# Side-chain changes in a minibinder against a YppF-like protein

The target was a YppF-like protein from Bacillaceae, possibly a single domain of it: MNVHELRVKFFQFREYETENANELLDFAKRVYIQNEISICDYRNLVRELESLGAEIPEDNIDHSLIENSF

The starting design was an 89-residue minibinder: SKKIMRTIRKIHRTKQQIIRYIRELQRVMKDFMAAAKNPGGPYYQYVGDYQRDAMRVKGKINKLLRRLAKLQKKAARLIKEYQKALANQ

Backbone model:
């Protein structure tokens, strides 16, 4: 999986497009947890996102996995 | 309504456990990438261990996500039953 494919999945999930590399990085963590990509795929996505200007936040928590209902 | 409140408390605790494991996973993934970036460094010998740890923690997260889904479904059913009982008074 490359960053272009990640952007497509992001749009399918969030219903808006983003060029924010940090948003894409947080989404890559989500898809790794959901078993859609391997840790090696995640590593390659991180490398590509870093080359595009992403600064990796240390301890971001993706609350989208927990959903908003109680 | 005691059943509803107990279920909501379990949902809250399960969400907190998931958050803690997500933080642990992020630390392990960071260590994996740092070790893998430097093949000549002192931590490269542990790349396989970090990969195994990430898989183990991810497994715990997915188990808790399944538990969370079950608890949320139970809460929704209990609330629906409670509302029906009130409407029949």
């Amino acid at each position: 999986m490359n960053v272009h494919e990640l952007r497509v999945k992001f749009f399918q999930f969030r219903e808006y497009e983003t060029e924010n590399a940090n948003e894409l990085l947080d989404f890559a963590k989500r898809v790794y947890i959901q078993n859609e990509i391997s840790i090696c795929d995640y590593r390659n996505l991180v490398r590509e996102l870093e080359s595009l200007g992403a600064e990796i936040p240390e301890d971001n928590i993706d609350h989208s996995l927990i959903e908003n209902s109680f | 309504s005691k059943k509803i409140m107990r279920t909501i408390r379990k949902i809250h605790r399960t969400k907190q456990q998931i958050i803690r494991y997500i933080r642990e996973l992020q630390r392990v993934m960071k260590d994996f990438m740092a070790a893998a970036k430097n093949p000549g460094g002192p931590y490269y010998q542990y790349v396989g261990d970090y990969q195994r740890d990430a898989m183990r923690v991810k497994g715990k997260i997915n188990k808790l996500l399944r538990r969370l889904a079950k608890l949320q479904k139970k809460a929704a059913r209990l609330i629906k039953e409670y509302q029906k009982a009130l409407a029949n008074q």

The site combined a helical face, including target Tyr32, Ile33, Ile39, Tyr42 and Arg43, with a loop ending at target Phe70. Two binder helices lay across it. All structures and binding outcomes were computed rather than measured. Each mutant was built on and compared with the working design, the best at that point, and only improvements were carried forward. Residues belong to the binder unless assigned to the target.

## The target's terminus and polar rim

Gln72Trp/Ala76Ile altered helix 2, where Gln72 hydrogen-bonded to the backbone of target Phe70 and Ala76 grazed that residue. With these changes, predicted binding was weaker than for the starting design. The complex could not be modelled reliably, so loss of the hydrogen bond remained only a possible cause.

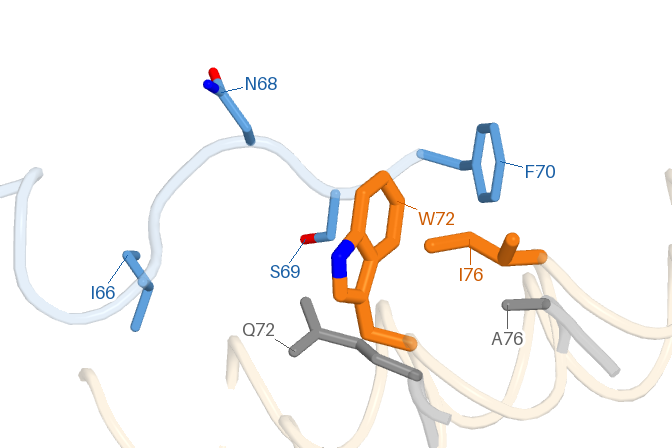
Gln72Trp/Ala76Ile near target Asn68 and Phe70, with old side chains gray, new ones orange and target residues blue. Each close-up shows one of several predicted models, with close polar atoms joined by dashes; the text follows the consensus of the predictions, so the two can differ.

Gln26Asn/Lys37Asn lay in helix 1, where Gln26 bonded to the backbone of target Asn60 and Lys37 had no lasting partner. This mutant was expected to bind far more tightly and became the working design. Asn26 kept the backbone bond and added one to target Lys29, while Asn37 bonded to target Arg43. Either short amide may have helped by accepting a hydrogen bond from a basic side chain.

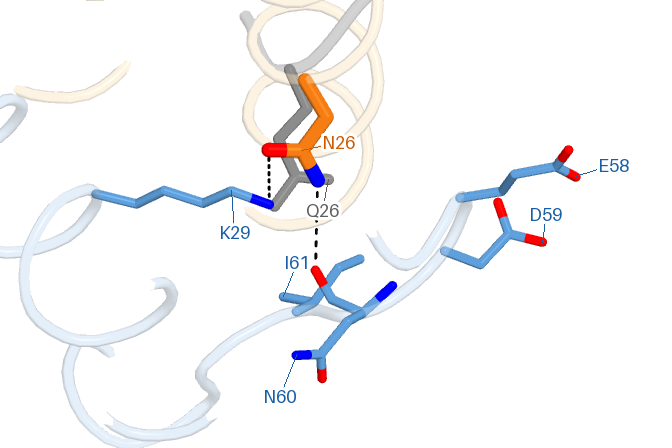
Gln26Asn beside target Lys29 and Asn60.

## The hydrophobic face around target Tyr32

Leu25Phe/Asn62Glu replaced a helix 1 leucine resting on target Tyr32 and Ile33, and a helix 2 asparagine bonded to the latter's backbone. Modelling flagged a possible loss of affinity. Phe25 additionally reached target Lys29 and Glu62 bonded to target Asn35 instead, but Met29, Ala36 and Gln51 lost packing, suggesting a disturbed fit.

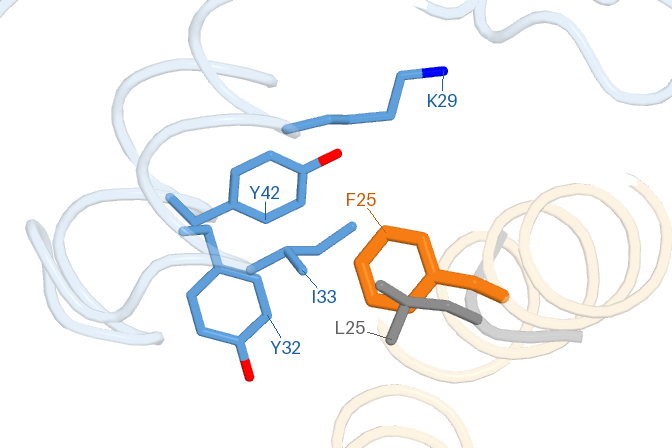
Leu25Phe among target Lys29, Tyr32 and Ile33.

Leu25Phe/Gln51His/Ile61Gln combined the same phenylalanine with changes to Gln51, which lay against target Ile39, and Ile61, which skimmed target Ile33. Computed binding strength shrank. Gln61 packed against target Ile33, but His51 had no steady partner and Asn26 lost its backbone bond. Both Phe25 mutants thus fared worse, hinting that the ring was too bulky, though neither isolated it.

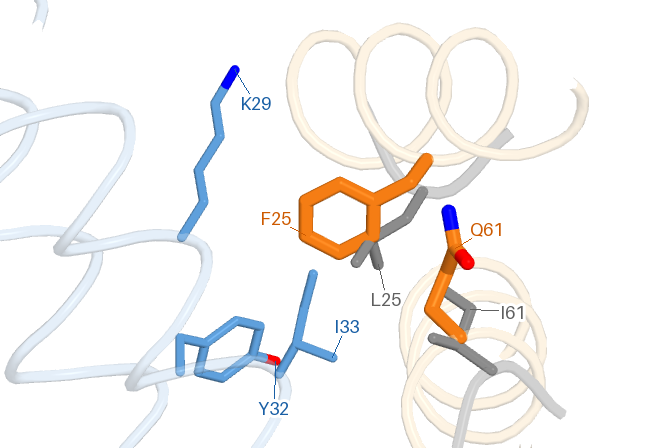
Leu25Phe/Ile61Gln with target Lys29, Tyr32 and Ile33.

Met29Leu changed a helix 1 residue lying on target Tyr32 and Tyr42. Compared with the working design, it showed a predicted gain in affinity and was kept. Leu29 retained both tyrosines and added target Ile39, so its compact, branched shape probably fitted this hydrophobic patch better.

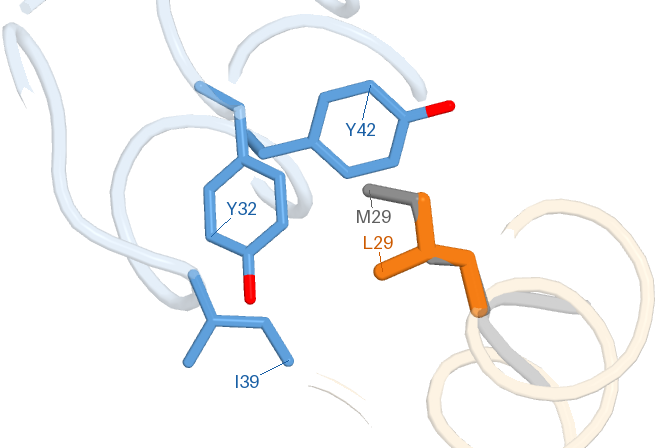
Met29Leu against target Tyr32, Ile39 and Tyr42.

Ile19Leu/Ala54Met/Asn62Met spanned both helices. Ile19 touched target Ile61 and Ile66, Ala54 scarcely reached target Tyr32 and Ile39, and Asn62 bonded to the backbone of target Ile33. Modelled binding improved, and all three changes were carried forward. Leu19 kept the same partners, Met62 met target Asn35, and Met54 covered target Tyr32, Ile39 and Tyr42. Leu29 traded target Tyr32 and Ile39 for target Val46, and Asn37 lost its hydrogen bond. Filling the space beside position 54 was a plausible but untested explanation.

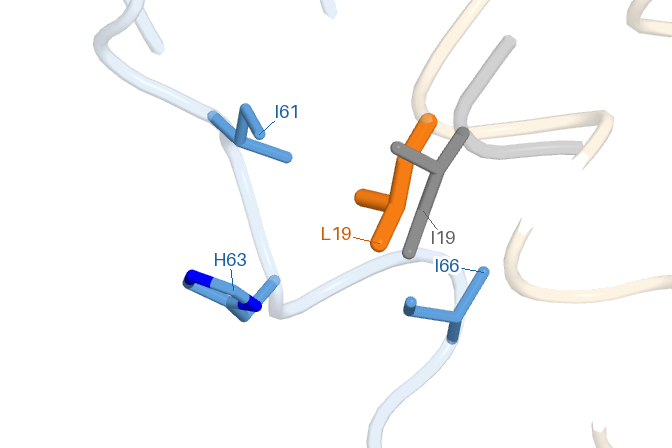
Ile19Leu beside target Ile61, His63 and Ile66.

## The target's loop and adjoining helices

Ile11Phe/Arg23Lys/Lys30Tyr ran along helix 1. Ile11 touched target Phe70, Arg23 touched target Ile61, and Lys30 lay on target Ile56 while forming a salt bridge with target Glu58. With these changes, predicted binding was far weaker. Phe11 added target Ser69, but Lys23 and Tyr30 hardly reached the target, and Lys15 lost its bond to target Phe70. The missing salt bridge was a likely contributor.

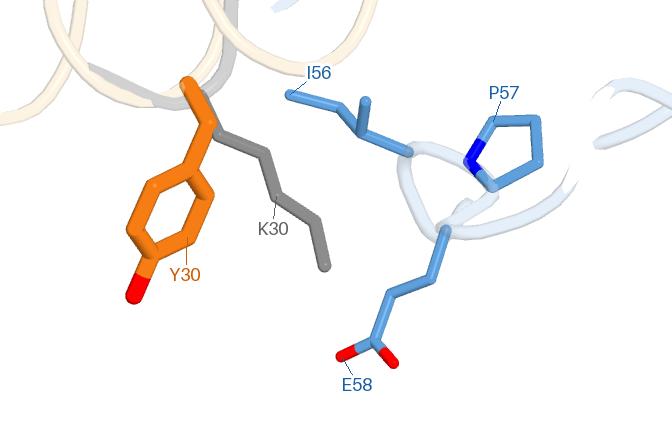
Lys30Tyr near target Ile56, Pro57 and Glu58.

Asn26Lys/Phe32Tyr replaced the asparagine that bonded to target Lys29 and touched target Pro57, along with a ring resting on target Ile39 and Arg43. The mutant was expected to bind far less tightly. No trustworthy arrangement emerged, although repulsion between Lys26 and target Lys29 would be chemically reasonable.

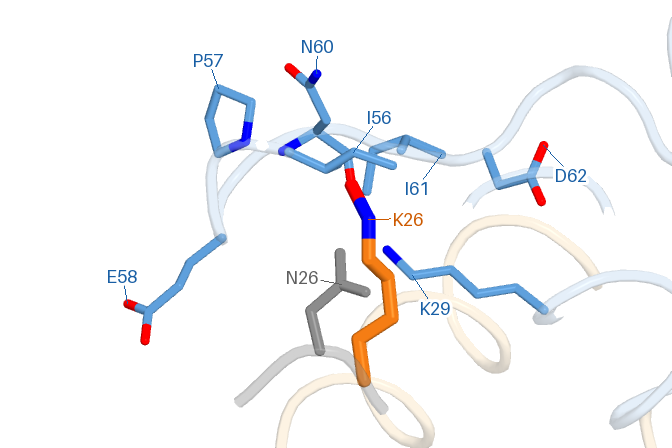
Asn26Lys with target Lys29, Pro57 and Asn60.

Leu29Val/Leu65Val shortened two leucines, the first touching target Tyr42, Val46 and Ile56, the second the target's own Leu65. Computed binding strength fell. Val29 retained only target Tyr42, and Val65 nearly lost its partner, suggesting that valine was too short at one or both positions.

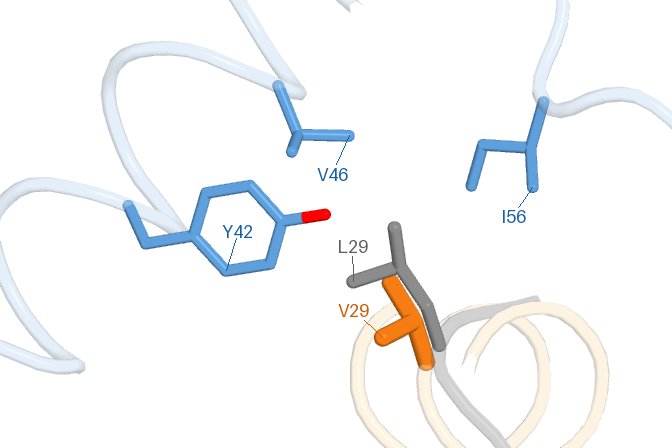
Leu29Val facing target Tyr42, Val46 and Ile56.

Asn37Tyr/Lys58Ser changed an asparagine by then only brushing target Arg43, Arg47 and Glu50, and a helix 2 lysine that crossed target Tyr32 and Ile33 and bonded to target Asn35. It showed a predicted loss of affinity against the working design. Tyr37 bonded to target Arg43 and Asn44 and packed against both arginines, whereas Ser58 engaged only target Tyr32. Losing the lysine's reach may have outweighed the tyrosine's new contacts.

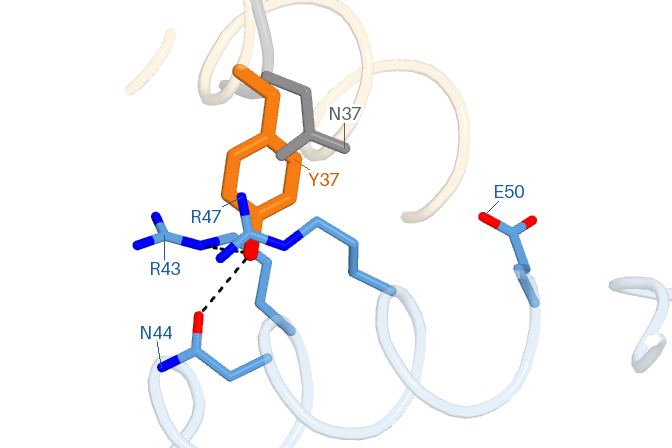
Asn37Tyr near target Arg43, Asn44 and Arg47.

In Ile22Gln/Phe32Leu/Ala76Arg, the original isoleucine touched target Lys29, the phenylalanine touched target Ile39 and Arg43, and the alanine grazed target Phe70. Modelled binding held roughly steady, and the changes were not kept. Gln22 bonded to target Lys29 in place of Asn26, Leu32 kept only target Arg43, and Arg76 stayed peripheral. Gln51 gained a bond to target Arg43 as Ala36 lost one, so the exchanges may have cancelled.

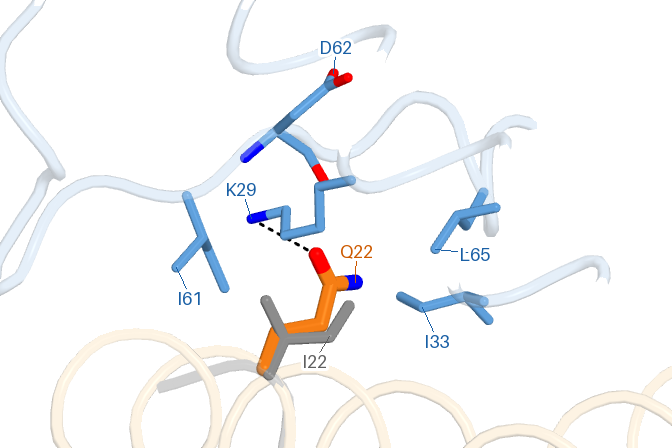
Ile22Gln beside target Lys29 and Ile61.

Ile18Leu/Leu29Phe/Lys30Arg affected Ile18 on target Ile66, Leu29 on target Tyr42, Val46 and Ile56, and Lys30 on target Ile56 and Glu58. With these in place, predicted binding was much weaker. Leu18 kept its partner and Arg30 preserved the salt bridge, but neither Phe29 nor Arg30 held target Ile56. Lys15, Leu25 and Asn26 also lost packing, perhaps because the larger ring displaced helix 1.

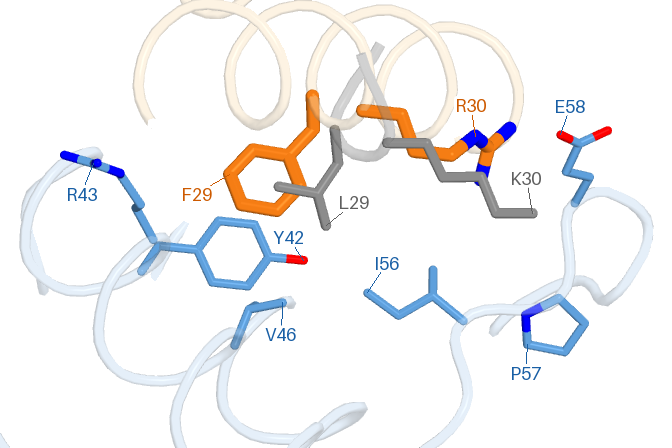
Leu29Phe/Lys30Arg with target Tyr42, Val46, Ile56 and Glu58.

## Target Arg43 and the surrounding surface

Phe32Leu/Ala76Phe again removed the ring from target Ile39 and Arg43 and enlarged the alanine bordering target Phe70. This mutant was expected to bind more tightly and became the working design. Leu32 touched target Arg43, Gln51 replaced Ala36 in bonding to it, and Phe76 made only glancing contact. Much the same had happened with Ile22Gln/Phe32Leu/Ala76Arg, so the contacts did not explain the gain.

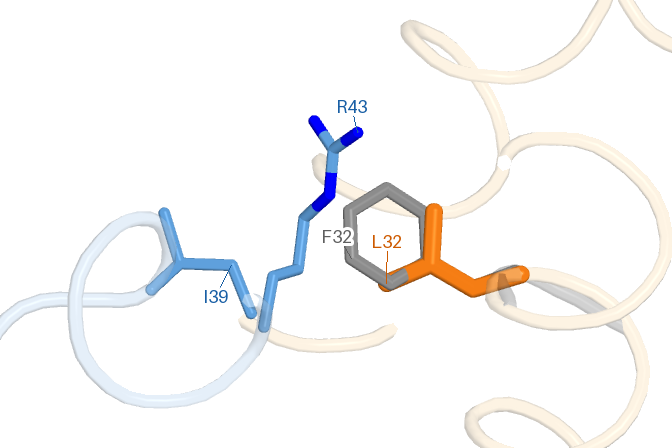
Phe32Leu beside target Ile39 and Arg43.

Lys58Val changed only the lysine spanning target Tyr32, Ile33 and Asn35. The prediction flagged a possible large loss of affinity and gave no dependable placement of the binder. As with serine earlier, a short side chain probably could not supply both the lysine's packing and its distant hydrogen bond.

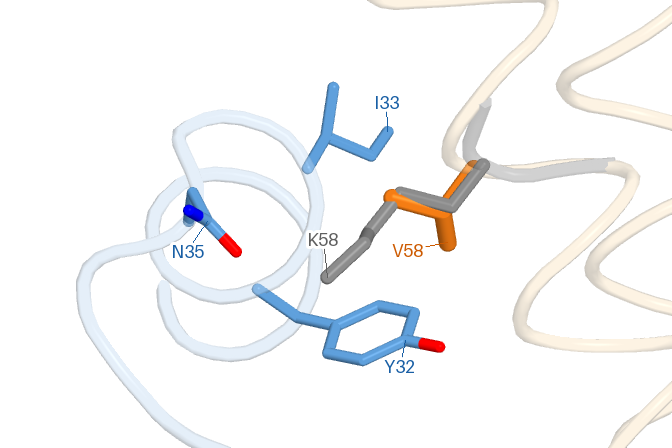
Lys58Val laid onto the earlier design's pose, with target Tyr32, Ile33 and Asn35.

Leu19Ile/Gln51Glu changed a leucine touching target Ile61, His63 and Ile66, and a glutamine lying on target Ile39 and bonded to target Arg43. Computed binding strength persisted at about the same level, and the working design stood. Ile19 kept the same partners, while Glu51 formed a salt bridge with target Arg43, whose benefit may have been offset by the cost of desolvating a charge.

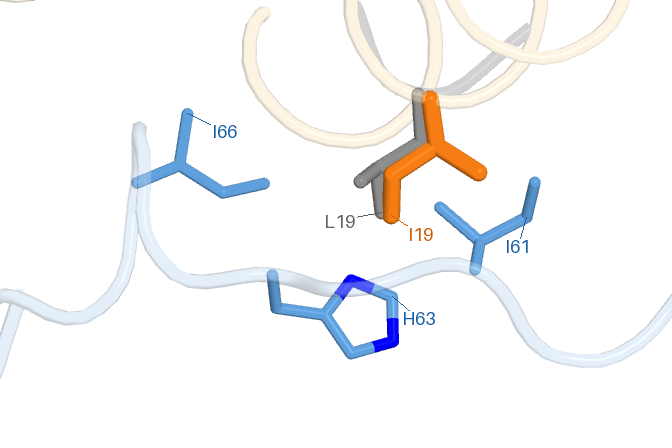
Leu19Ile against target Ile61, His63 and Ile66.

Ile22Tyr/Met33Asp replaced the isoleucine on target Lys29 and a helix 1 methionine lying across target Arg43, Val46 and Arg47. Relative to the working design, it showed a large predicted loss of affinity. Tyr22 turned to target Ile33 and Leu65, while Asp33 touched target Ile56 and sat near target Glu50. Lost hydrophobic cover and repulsion between the acids probably contributed.

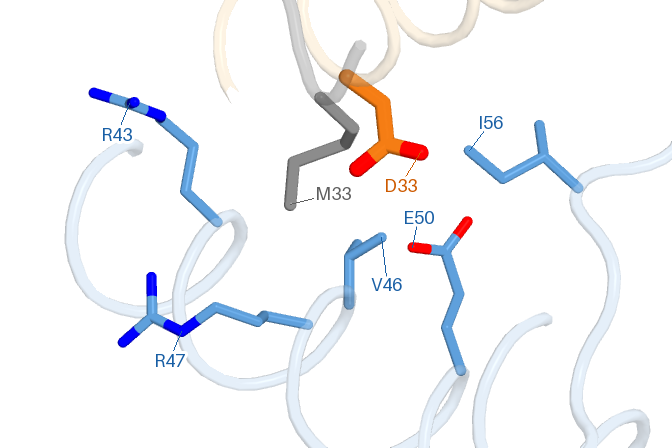
Met33Asp among target Arg43, Val46, Arg47 and Glu50.

Arg23Lys exchanged the basic residue resting on target Ile61. Modelled binding stayed about level, and the change was not adopted. Lys23 traded that packing for a salt bridge with target Asp59. This suggested that the earlier loss with Ile11Phe/Arg23Lys/Lys30Tyr arose mainly from its other changes.

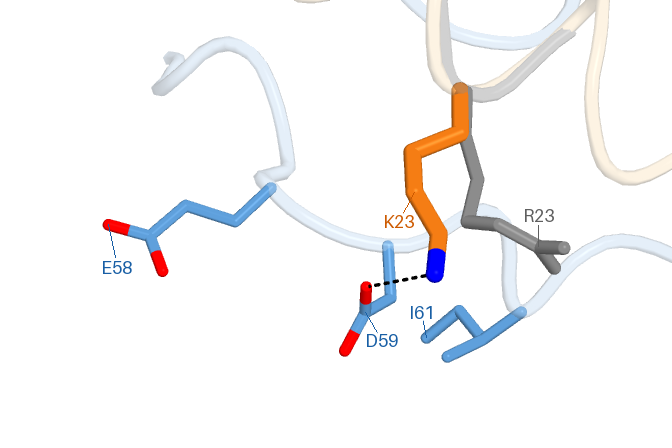
Arg23Lys near target Glu58, Asp59 and Ile61.

## The interface as a whole

The best design carried Ile19Leu/Gln26Asn/Met29Leu/Phe32Leu/Lys37Asn/Ala54Met/Asn62Met/Ala76Phe and was predicted to bind far more strongly than the starting design.

Its sequence was: SKKIMRTIRKIHRTKQQILRYIRELNRVLKDLMAAANNPGGPYYQYVGDYQRDMMRVKGKIMKLLRRLAKLQKKAFRLIKEYQKALANQ

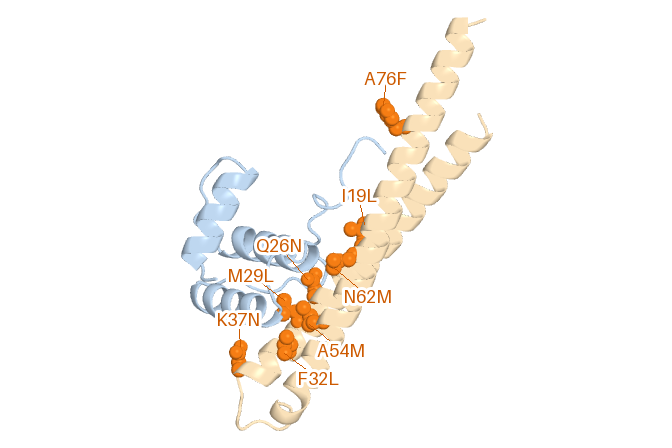
The final complex, with the target pale blue, the binder pale orange and side chains differing from the start as orange spheres.

The predictions favored a hydrophobic center of moderately sized side chains, with Leu25, Leu29, Met33 and Met54 covering the target's helical face. Leucine at position 29 was the only improvement isolated by a single change. Ile11, Ile18, Leu19, Leu68, Ala75 and Ile79 extended the nonpolar surface to target Ile66 and Phe70. Around that center, the favored designs had a short amide at 26 for target Lys29, a positive side chain at 30 for target Glu58, and a long lysine at 58 reaching target Asn35. Position 23 accepted either arginine or lysine, and position 51 appeared to accept glutamine or glutamate opposite target Arg43. Leu32 and Phe76 were favored as a pair.

The predictions most directly disfavored shortening Lys58. Combined changes also argued, less certainly, against aromatic rings at 25, 29 or 30, valine at 29 or 65, and like charges facing target Lys29 or Glu50.